# Side-chain swaps in a minibinder against an ArsR-type helix-turn-helix protein

The binder covered a largely helical surface of an HTH arsR-type domain-containing protein from Syntrophobacteraceae, where aliphatic side chains lay among charged and polar ones.

Target sequence: MSENSLTVLETEQLQRAADILKTVAHPTRLQIIDLLEQGERTVSELCQSLGTQQPYTSQQLNLMKSKGILSSRREGNQVYYAIANYSVVKVIRCVRQQVGGAEKGAEECVKEFNSKPSS

Starting binder, 67 residues: SPEPVRRVERIADRVAAEMTPDERRDFEGLRKLFAAAAGEFEDDSDEELAEYMRILLRYFRRAARNQ

In silico complex, binder last:
Amino acid sequence: MSENSLTVLETEQLQRAADILKTVAHPTRLQIIDLLEQGERTVSELCQSLGTQQPYTSQQLNLMKSKGILSSRREGNQVYYAIANYSVVKVIRCVRQQVGGAEKGAEECVKEFNSKPSS
Amino acid sequence: SPEPVRRVERIADRVAAEMTPDERRDFEGLRKLFAAAAGEFEDDSDEELAEYMRILLRYFRRAARNQ
């Protein structure tokens, strides 16, 4: 595998991590992520937990879905939202570690964004 | 390129200037994280980038204290 191929993969993963960072840097969206780390939720359940109105909450969920941060599925009359993939979880954990006083360096945390996740 | 990193560092210095010593300590890792991805924020304004930093710091400081 050429060095150029590895560099391209690293750049794409870094771009994705940054897109996640700037999308989730919003108070309501962070709260949504925190709740969804515990399991998928309906819009109504999210509104109840957040104390927000449904049109506003739906707007945030639709934006996060359009960015690939969240996914949704329909079951009967309910739509359930979930975190779309493990990359989103990894970015959030990295930020939490950097603020929570973890000794792991920021550059090493970003390098983990570029590595393939173990299955 | 060093220019995106220098921009992020200047913005981070501005954000840090109004912090307590404890907040600055908690901010060190986060500002380095933004610097490591600095090239990915060229389309964001300086104020947007500063606001990302403030929001993430405040949220995760609160989260750490609640654990």

All structures and binding outcomes were computational predictions, and none was measured. Each mutant was made from, and compared with, the best design up to that point, called the working design. Swaps always refer to binder residues.

## The second and third helices and their connecting loop

The first mutant combined Gly29→Val and Leu33→Val in the second helix. Gly29 had grazed target Gln98 and Ala106, while Leu33 had rested against target Cys94, Val95 and Ala106. The bottom line was much poorer predicted binding. Val29 reached target Val95 and Ala106, but Val33 met only target Leu21, and binder Leu30 and Leu57 left target Val99. Redistributing bulk along the helix may have disturbed its seating.

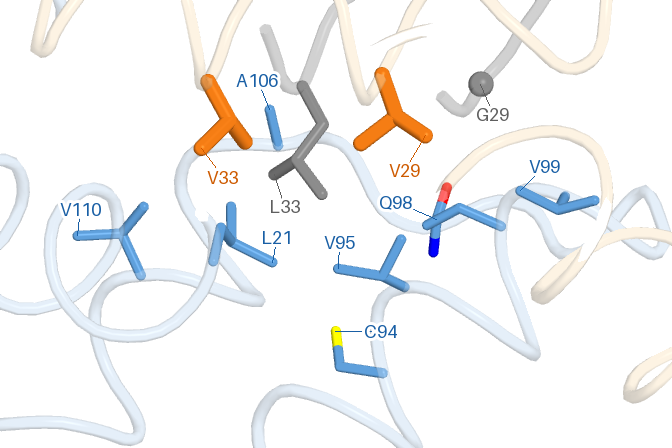
Leu33→Val and Gly29→Val (old side chains gray, new orange), with target residues including Leu21, Cys94, Val95 and Ala106 in blue. These views use one predicted model apiece and draw its polar contacts as dashes; the text follows the consensus of the predictions, so the two can differ.

Tyr52→Phe and Phe60→Leu altered the third helix, where Tyr52 had touched target Lys22 and Ala25, and Phe60 target Leu30, Val95, Arg96 and Val99. Predicted affinity was severely compromised. Phe52 kept both partners, whereas Leu60 retained only the two valines, suggesting that leucine filled the ring's space incompletely.

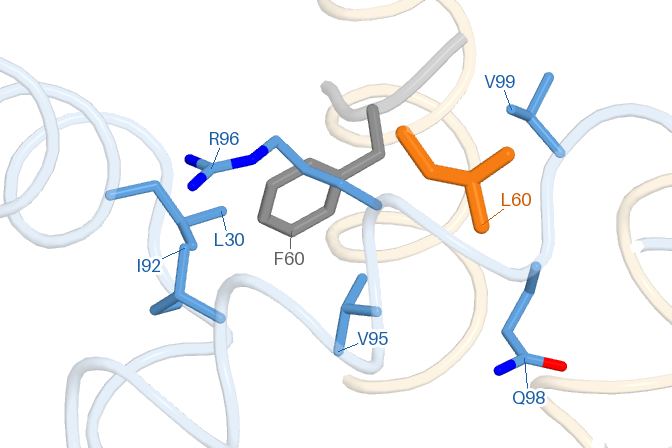
Phe60→Leu beside target Leu30, Val95, Arg96 and Val99.

Asp44→Gln replaced a loop residue salt-bridged to target Lys22, and Tyr52→Trp enlarged the ring against target Lys22 and Ala25. Modelled binding after these swaps was weaker. Trp52 kept the same neighbours and Gln44 still touched the lysine, so losing the charge pair was a plausible cause.

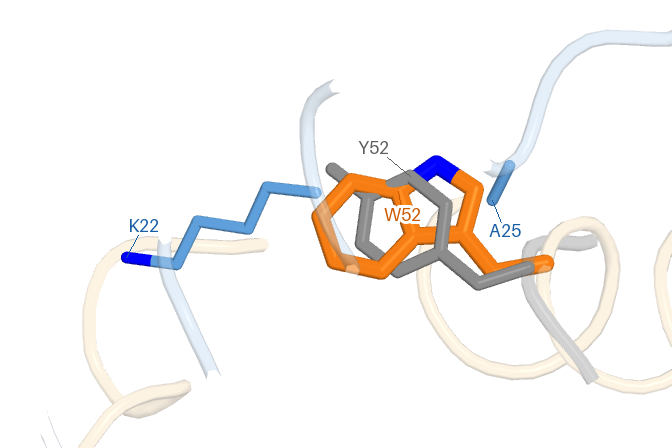
Tyr52→Trp beside target Lys22 and Ala25.

Ala36→Asp came with Phe41→Asp. Ala36 had lain just within reach of target Leu14 and Glu107, and Phe41 had leaned on target Lys22. The net prediction was far poorer binding. The mutant could not be placed reliably on the target, although carboxylates would be expected to suit these partly nonpolar surroundings badly.

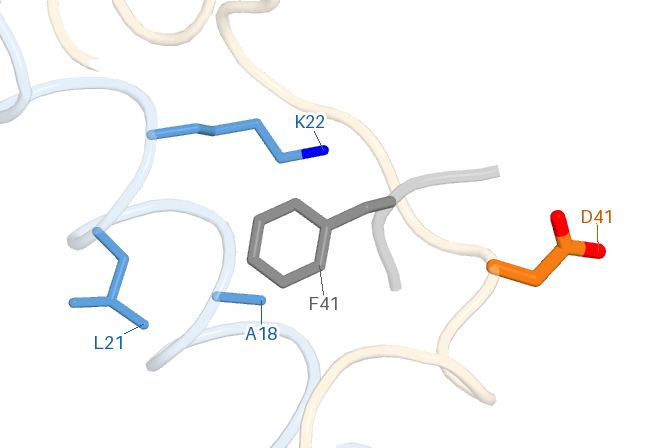
Phe41→Asp, laid onto the working design's pose, with target Ala18, Leu21 and Lys22.

Tyr52→Trp, at the contact with target Lys22 and Ala25, was next paired with Phe60→Tyr, which added a hydroxyl to the ring against target Leu30, Val95, Arg96 and Val99. Computed affinity fell sharply. No dependable binding arrangement emerged. Burying a hydroxyl without a partner could have been costly, but that swap was not tested alone.

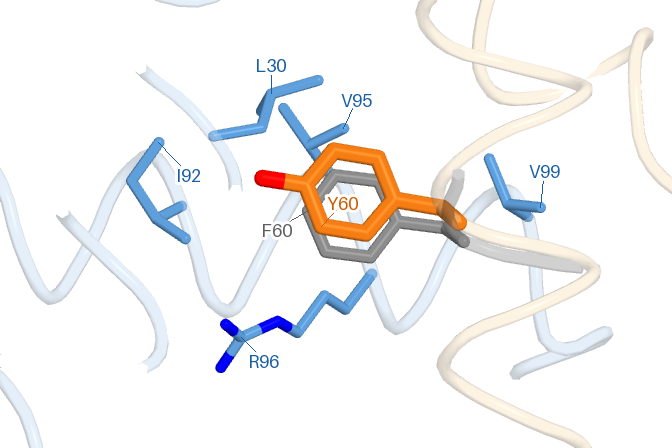
Phe60→Tyr with target Leu30, Ile92, Val95, Arg96 and Val99.

Gly29→Val and Asp44→Tyr replaced the glycine near target Gln98 and Ala106 and the aspartate paired with target Lys22. Binding afterwards was predicted to be much weaker. The complex was too uncertain to assign contacts, leaving crowding at position 29 and loss of the loop's charge as possible causes.

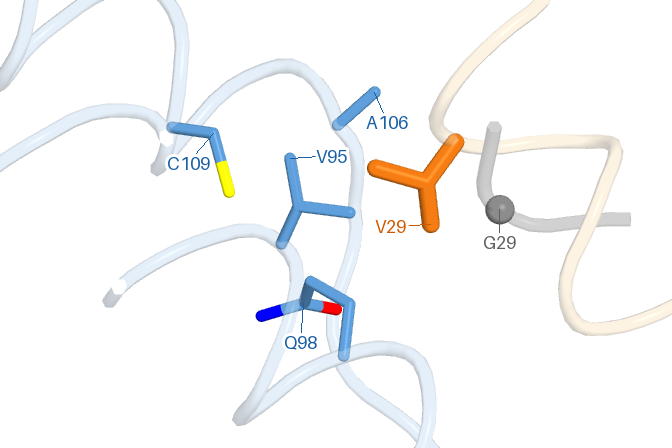
Gly29→Val with target Val95, Gln98, Ala106 and Cys109.

Gly29→Glu changed the same glycine, and Arg61→Asn shortened a side chain lying against target Val99. The overall result was far poorer predicted binding. Glu29 met target Gln98, but Asn61 scarcely reached target Val99 and binder Leu30 lost it. Reduced cover of this valine may have outweighed the new contact.

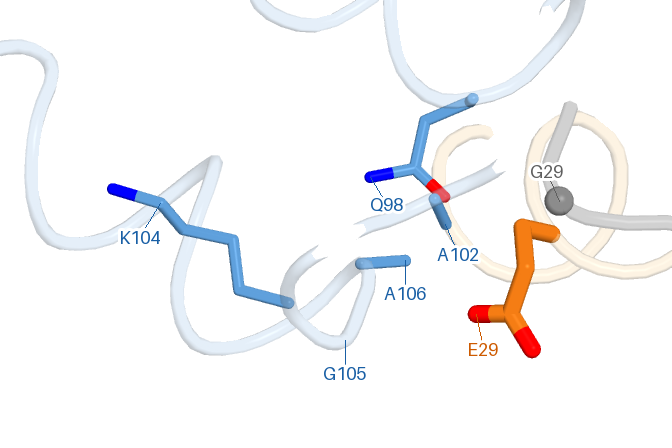
Gly29→Glu near target Gln98, Ala102 and Ala106.

## The central hydrophobic patch and its borders

Glu40→Asp was combined with Leu56→Phe. Glu40 had contacted target Leu14, Gln15 and Ala18, with a backbone hydrogen bond to target Lys22, and Leu56 had sat against target Val24, Ala25, Leu30 and Val95. Predicted affinity improved, and both swaps were carried forward. Phe56 kept the leucine's partners and added target Leu21, which binder Phe41 now also touched. Asp40 retained target Ala18 and the hydrogen bond. The larger ring probably filled the nonpolar patch better, although the two contributions were not separated.

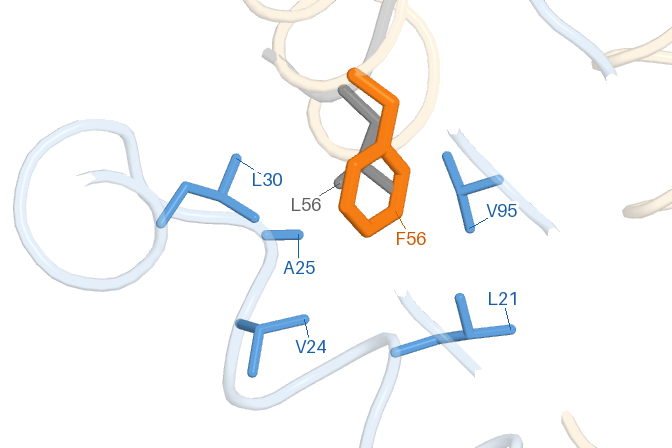
Leu56→Phe among target Leu21, Val24, Ala25, Leu30 and Val95.

Ala37→Leu enlarged a residue that had only brushed target Val110, while Ile55→Val trimmed one against target Ala25, His26 and Pro27. Modelled binding after the pair was stronger, and this mutant became the working design. Leu37 reached target Leu14, while Val55 gave up target Pro27. The new leucine pairing may have buried more nonpolar surface, though a better fit of the smaller valine was also possible.

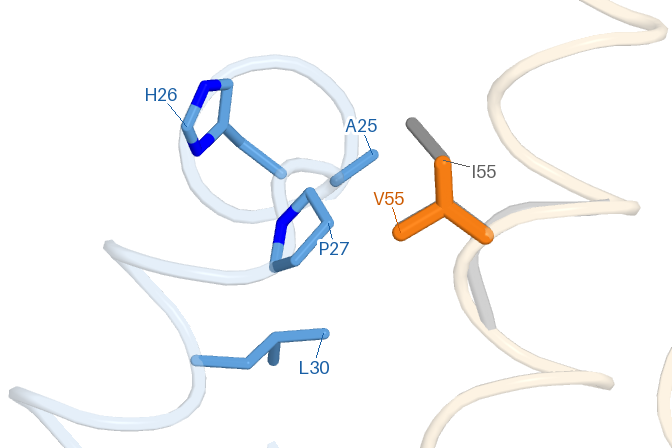
Ile55→Val beside target Ala25, His26, Pro27 and Leu30.

Asp44→Glu lengthened the partner of target Lys22, and Tyr59→Val removed a ring that had lain along target Leu30, Gln31 and Asp34, hydrogen-bonding to the last. The bottom line was poorer computed binding. Glu44 preserved the salt bridge, but Val59 touched only target Leu30, pointing to the lost polar contacts as the likelier cause.

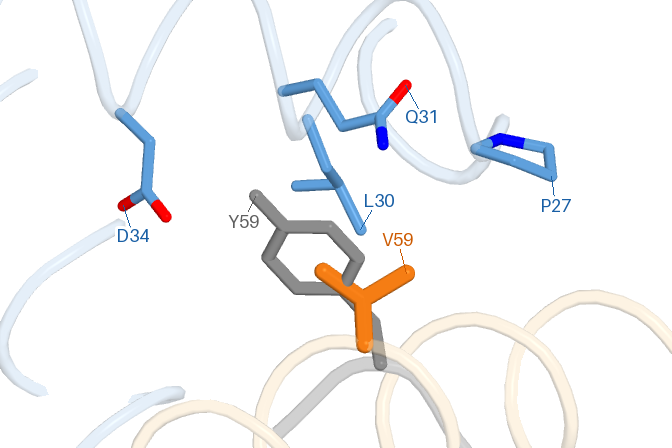
Tyr59→Val with target Pro27, Leu30, Gln31 and Asp34.

Ala36→Trp accompanied the reversion Asp40→Glu. In the working design, Ala36 had skimmed target Val110, and Asp40 had touched target Leu14, Gln15 and Ala18, hydrogen-bonding to the Gln15 backbone. Expected affinity was essentially unaltered, and neither swap was kept. Trp36 settled against target Glu107 and Val110, while Glu40 bonded through its backbone to target Lys22 instead. Binder Phe41 lost target Ala18 and Phe60 lost target Leu30, so gains and losses may have cancelled.

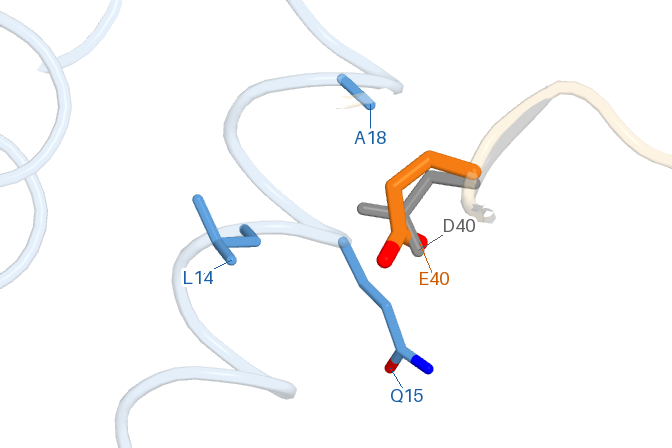
Asp40→Glu beside target Leu14, Gln15 and Ala18.

Leu37→Asp and Phe56→Met replaced the leucine on target Leu14 and the ring spanning target Leu21, Val24, Ala25, Leu30 and Val95. Predicted binding after these swaps was far weaker. No trustworthy placement was obtained. A charge beside a nonpolar residue and a flexible chain in place of the central ring could each have contributed.

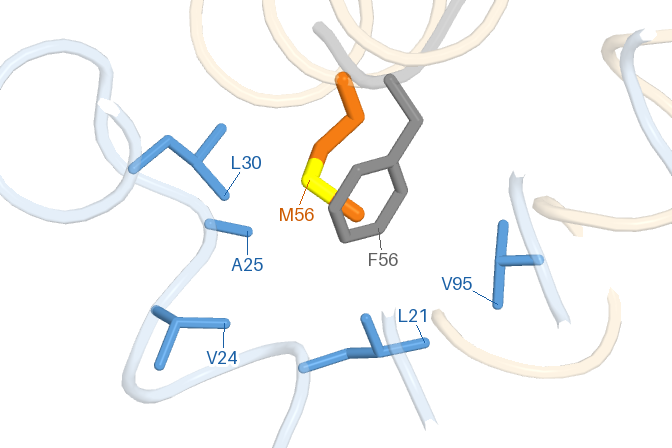
Phe56→Met with target Leu21, Val24, Ala25, Leu30 and Val95.

Phe41→Met changed the loop ring resting on target Ala18 and Lys22, and Phe56→Trp enlarged the ring in the central patch. Modelled affinity was compromised. Trp56 added target Ile92 and a hydrogen bond to the backbone of target Leu21, but Met41 and Asp40 both lost target Ala18, and Phe60 lost target Leu30. The extra central contacts apparently did not repay those surrendered nearby.

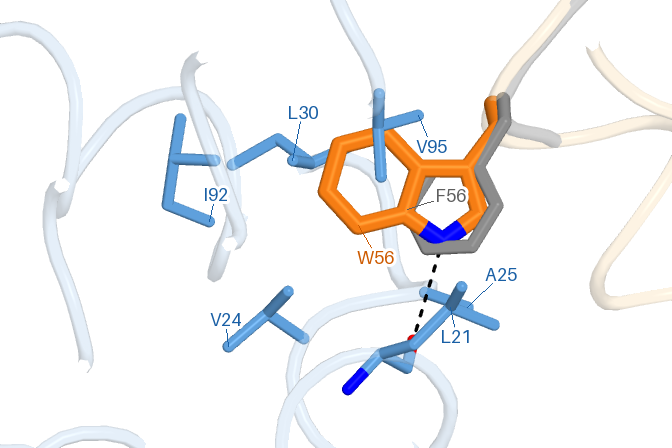
Phe56→Trp among target residues including Leu21, Leu30, Ile92 and Val95.

## The rim of the interface

Arg25→Leu altered a residue without a consistent target partner, while Asp26→Trp replaced one that had touched target Gly100 and shared a main-chain hydrogen bond with it. The net prediction was poorer binding. Leu25 likewise found no lasting partner. Trp26 lay against target Val99 and Gly100 without the hydrogen bond, whose loss may have loosened this edge.

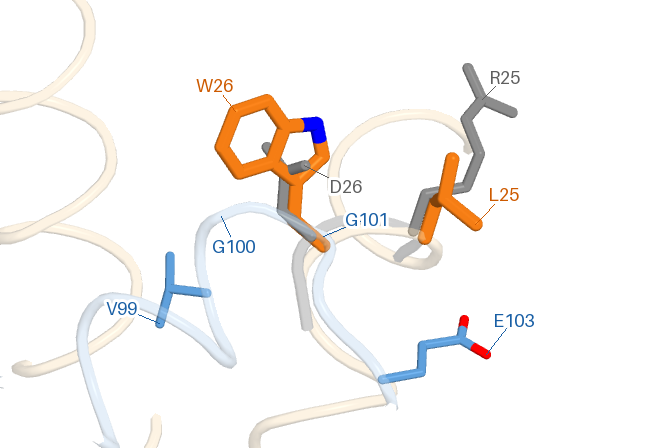
Asp26→Trp and Arg25→Leu with target Val99, Gly100, Gly101 and Glu103.

Gly29→Lys and Leu57→Pro changed residues in marginal contact, the former with target Gln98 and Ala106 and the latter with target Val99. Computed affinity was reduced. Lys29 touched target Gln98 and hydrogen-bonded to the backbone of target Gly101 and Ala102, but binder Leu33 lost target Val95 and Gln98. Proline, lacking an amide hydrogen, may also have strained the third helix.

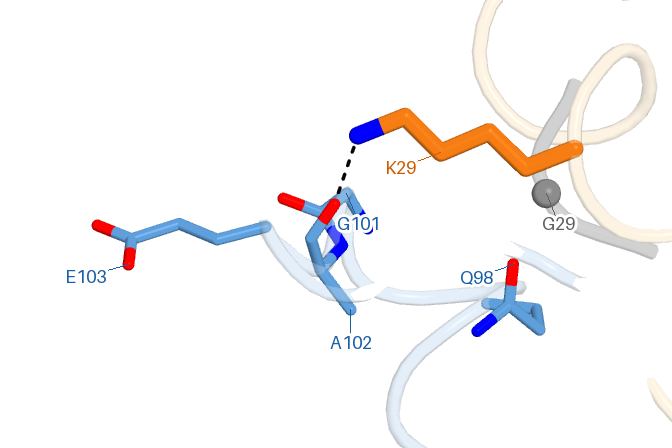
Gly29→Lys near target Gln98, Gly101, Ala102 and Glu103.

Lys32→Tyr replaced a residue that had grazed target Ala106, and Tyr59→His exchanged the ring on target Leu30, Gln31 and Asp34. Binding afterwards was predicted to be about the same, and the working design stood. Tyr32 contacted target Glu103, Ala106 and Glu107, hydrogen-bonding to the last. His59 kept target Leu30, Gln31 and the hydrogen bond to Asp34, suggesting that another polar ring could do much of tyrosine's job.

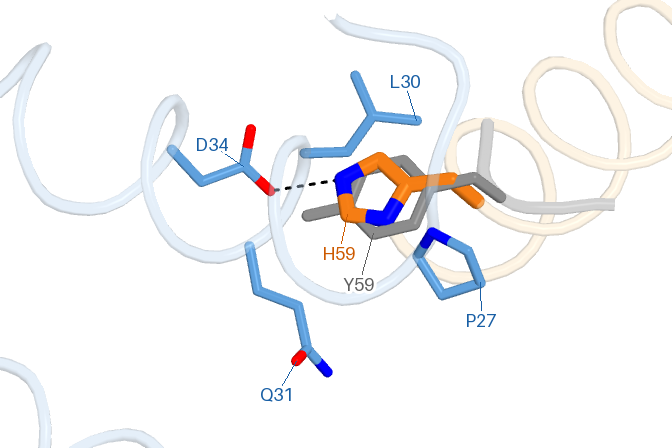
Tyr59→His with target Pro27, Leu30, Gln31 and Asp34.

Ala36→Val and Val55→Leu enlarged the alanine near target Val110 and the valine against target Ala25 and His26. The overall result was poorer predicted binding. Val36 engaged target Glu107 and Val110, and Leu55 added target Pro27 and Leu30. These added contacts did not explain the decline.

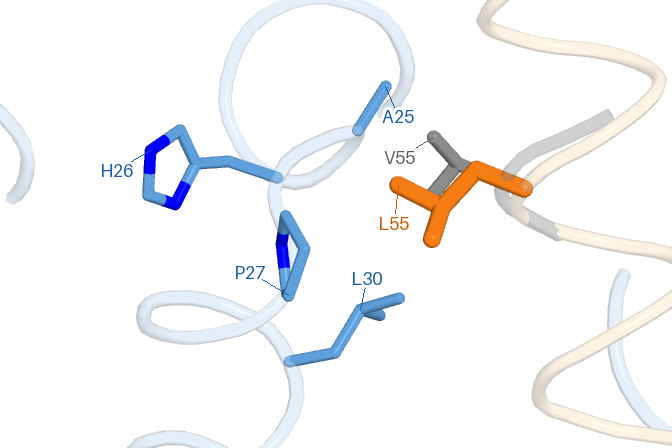
Val55→Leu beside target Ala25, His26, Pro27 and Leu30.

## The interface as a whole

The best design carried Ala37→Leu, Glu40→Asp, Ile55→Val and Leu56→Phe. Its interface was modelled with confidence, and its predicted binding was far better than that of the starting binder.

Final sequence: SPEPVRRVERIADRVAAEMTPDERRDFEGLRKLFAALAGDFEDDSDEELAEYMRVFLRYFRRAARNQ

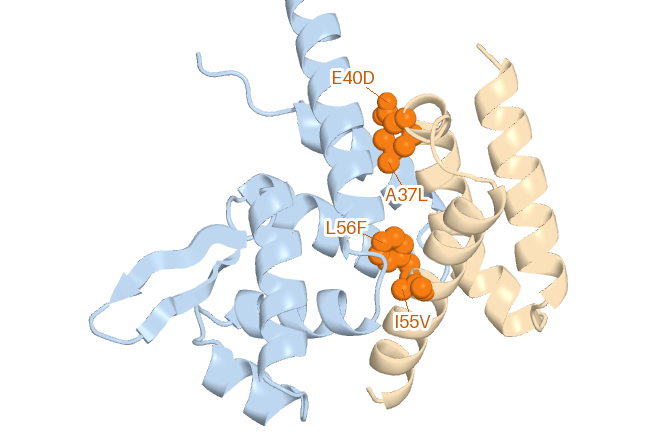
The final complex, with the target pale blue, the binder pale orange and side chains that differ from the start as orange spheres.

The predictions favored a nonpolar centre, with binder Phe56 spanning target Leu21, Val24, Ala25, Leu30 and Val95, Phe60 extending to target Val99, and Leu33 covering target Cys94 and Val95. Beside it, they favored Leu37 on target Leu14, Phe41 on target Ala18 and Lys22, and a compact valine at position 55. The preferred polar features were an acid at position 44 for target Lys22, a hydrogen-bonding ring at 59 for target Asp34, and the main-chain bond from Asp26 to target Gly100. Either acid appeared acceptable at position 40.

Because swaps came in pairs, these individual preferences remained inferences. The predictions disfavored mutants that shrank Leu33 or Phe60, placed aspartate at nonpolar contacts, or replaced Gly29 or Tyr52, and they gave no net reward to mutants that added large rings at the rim.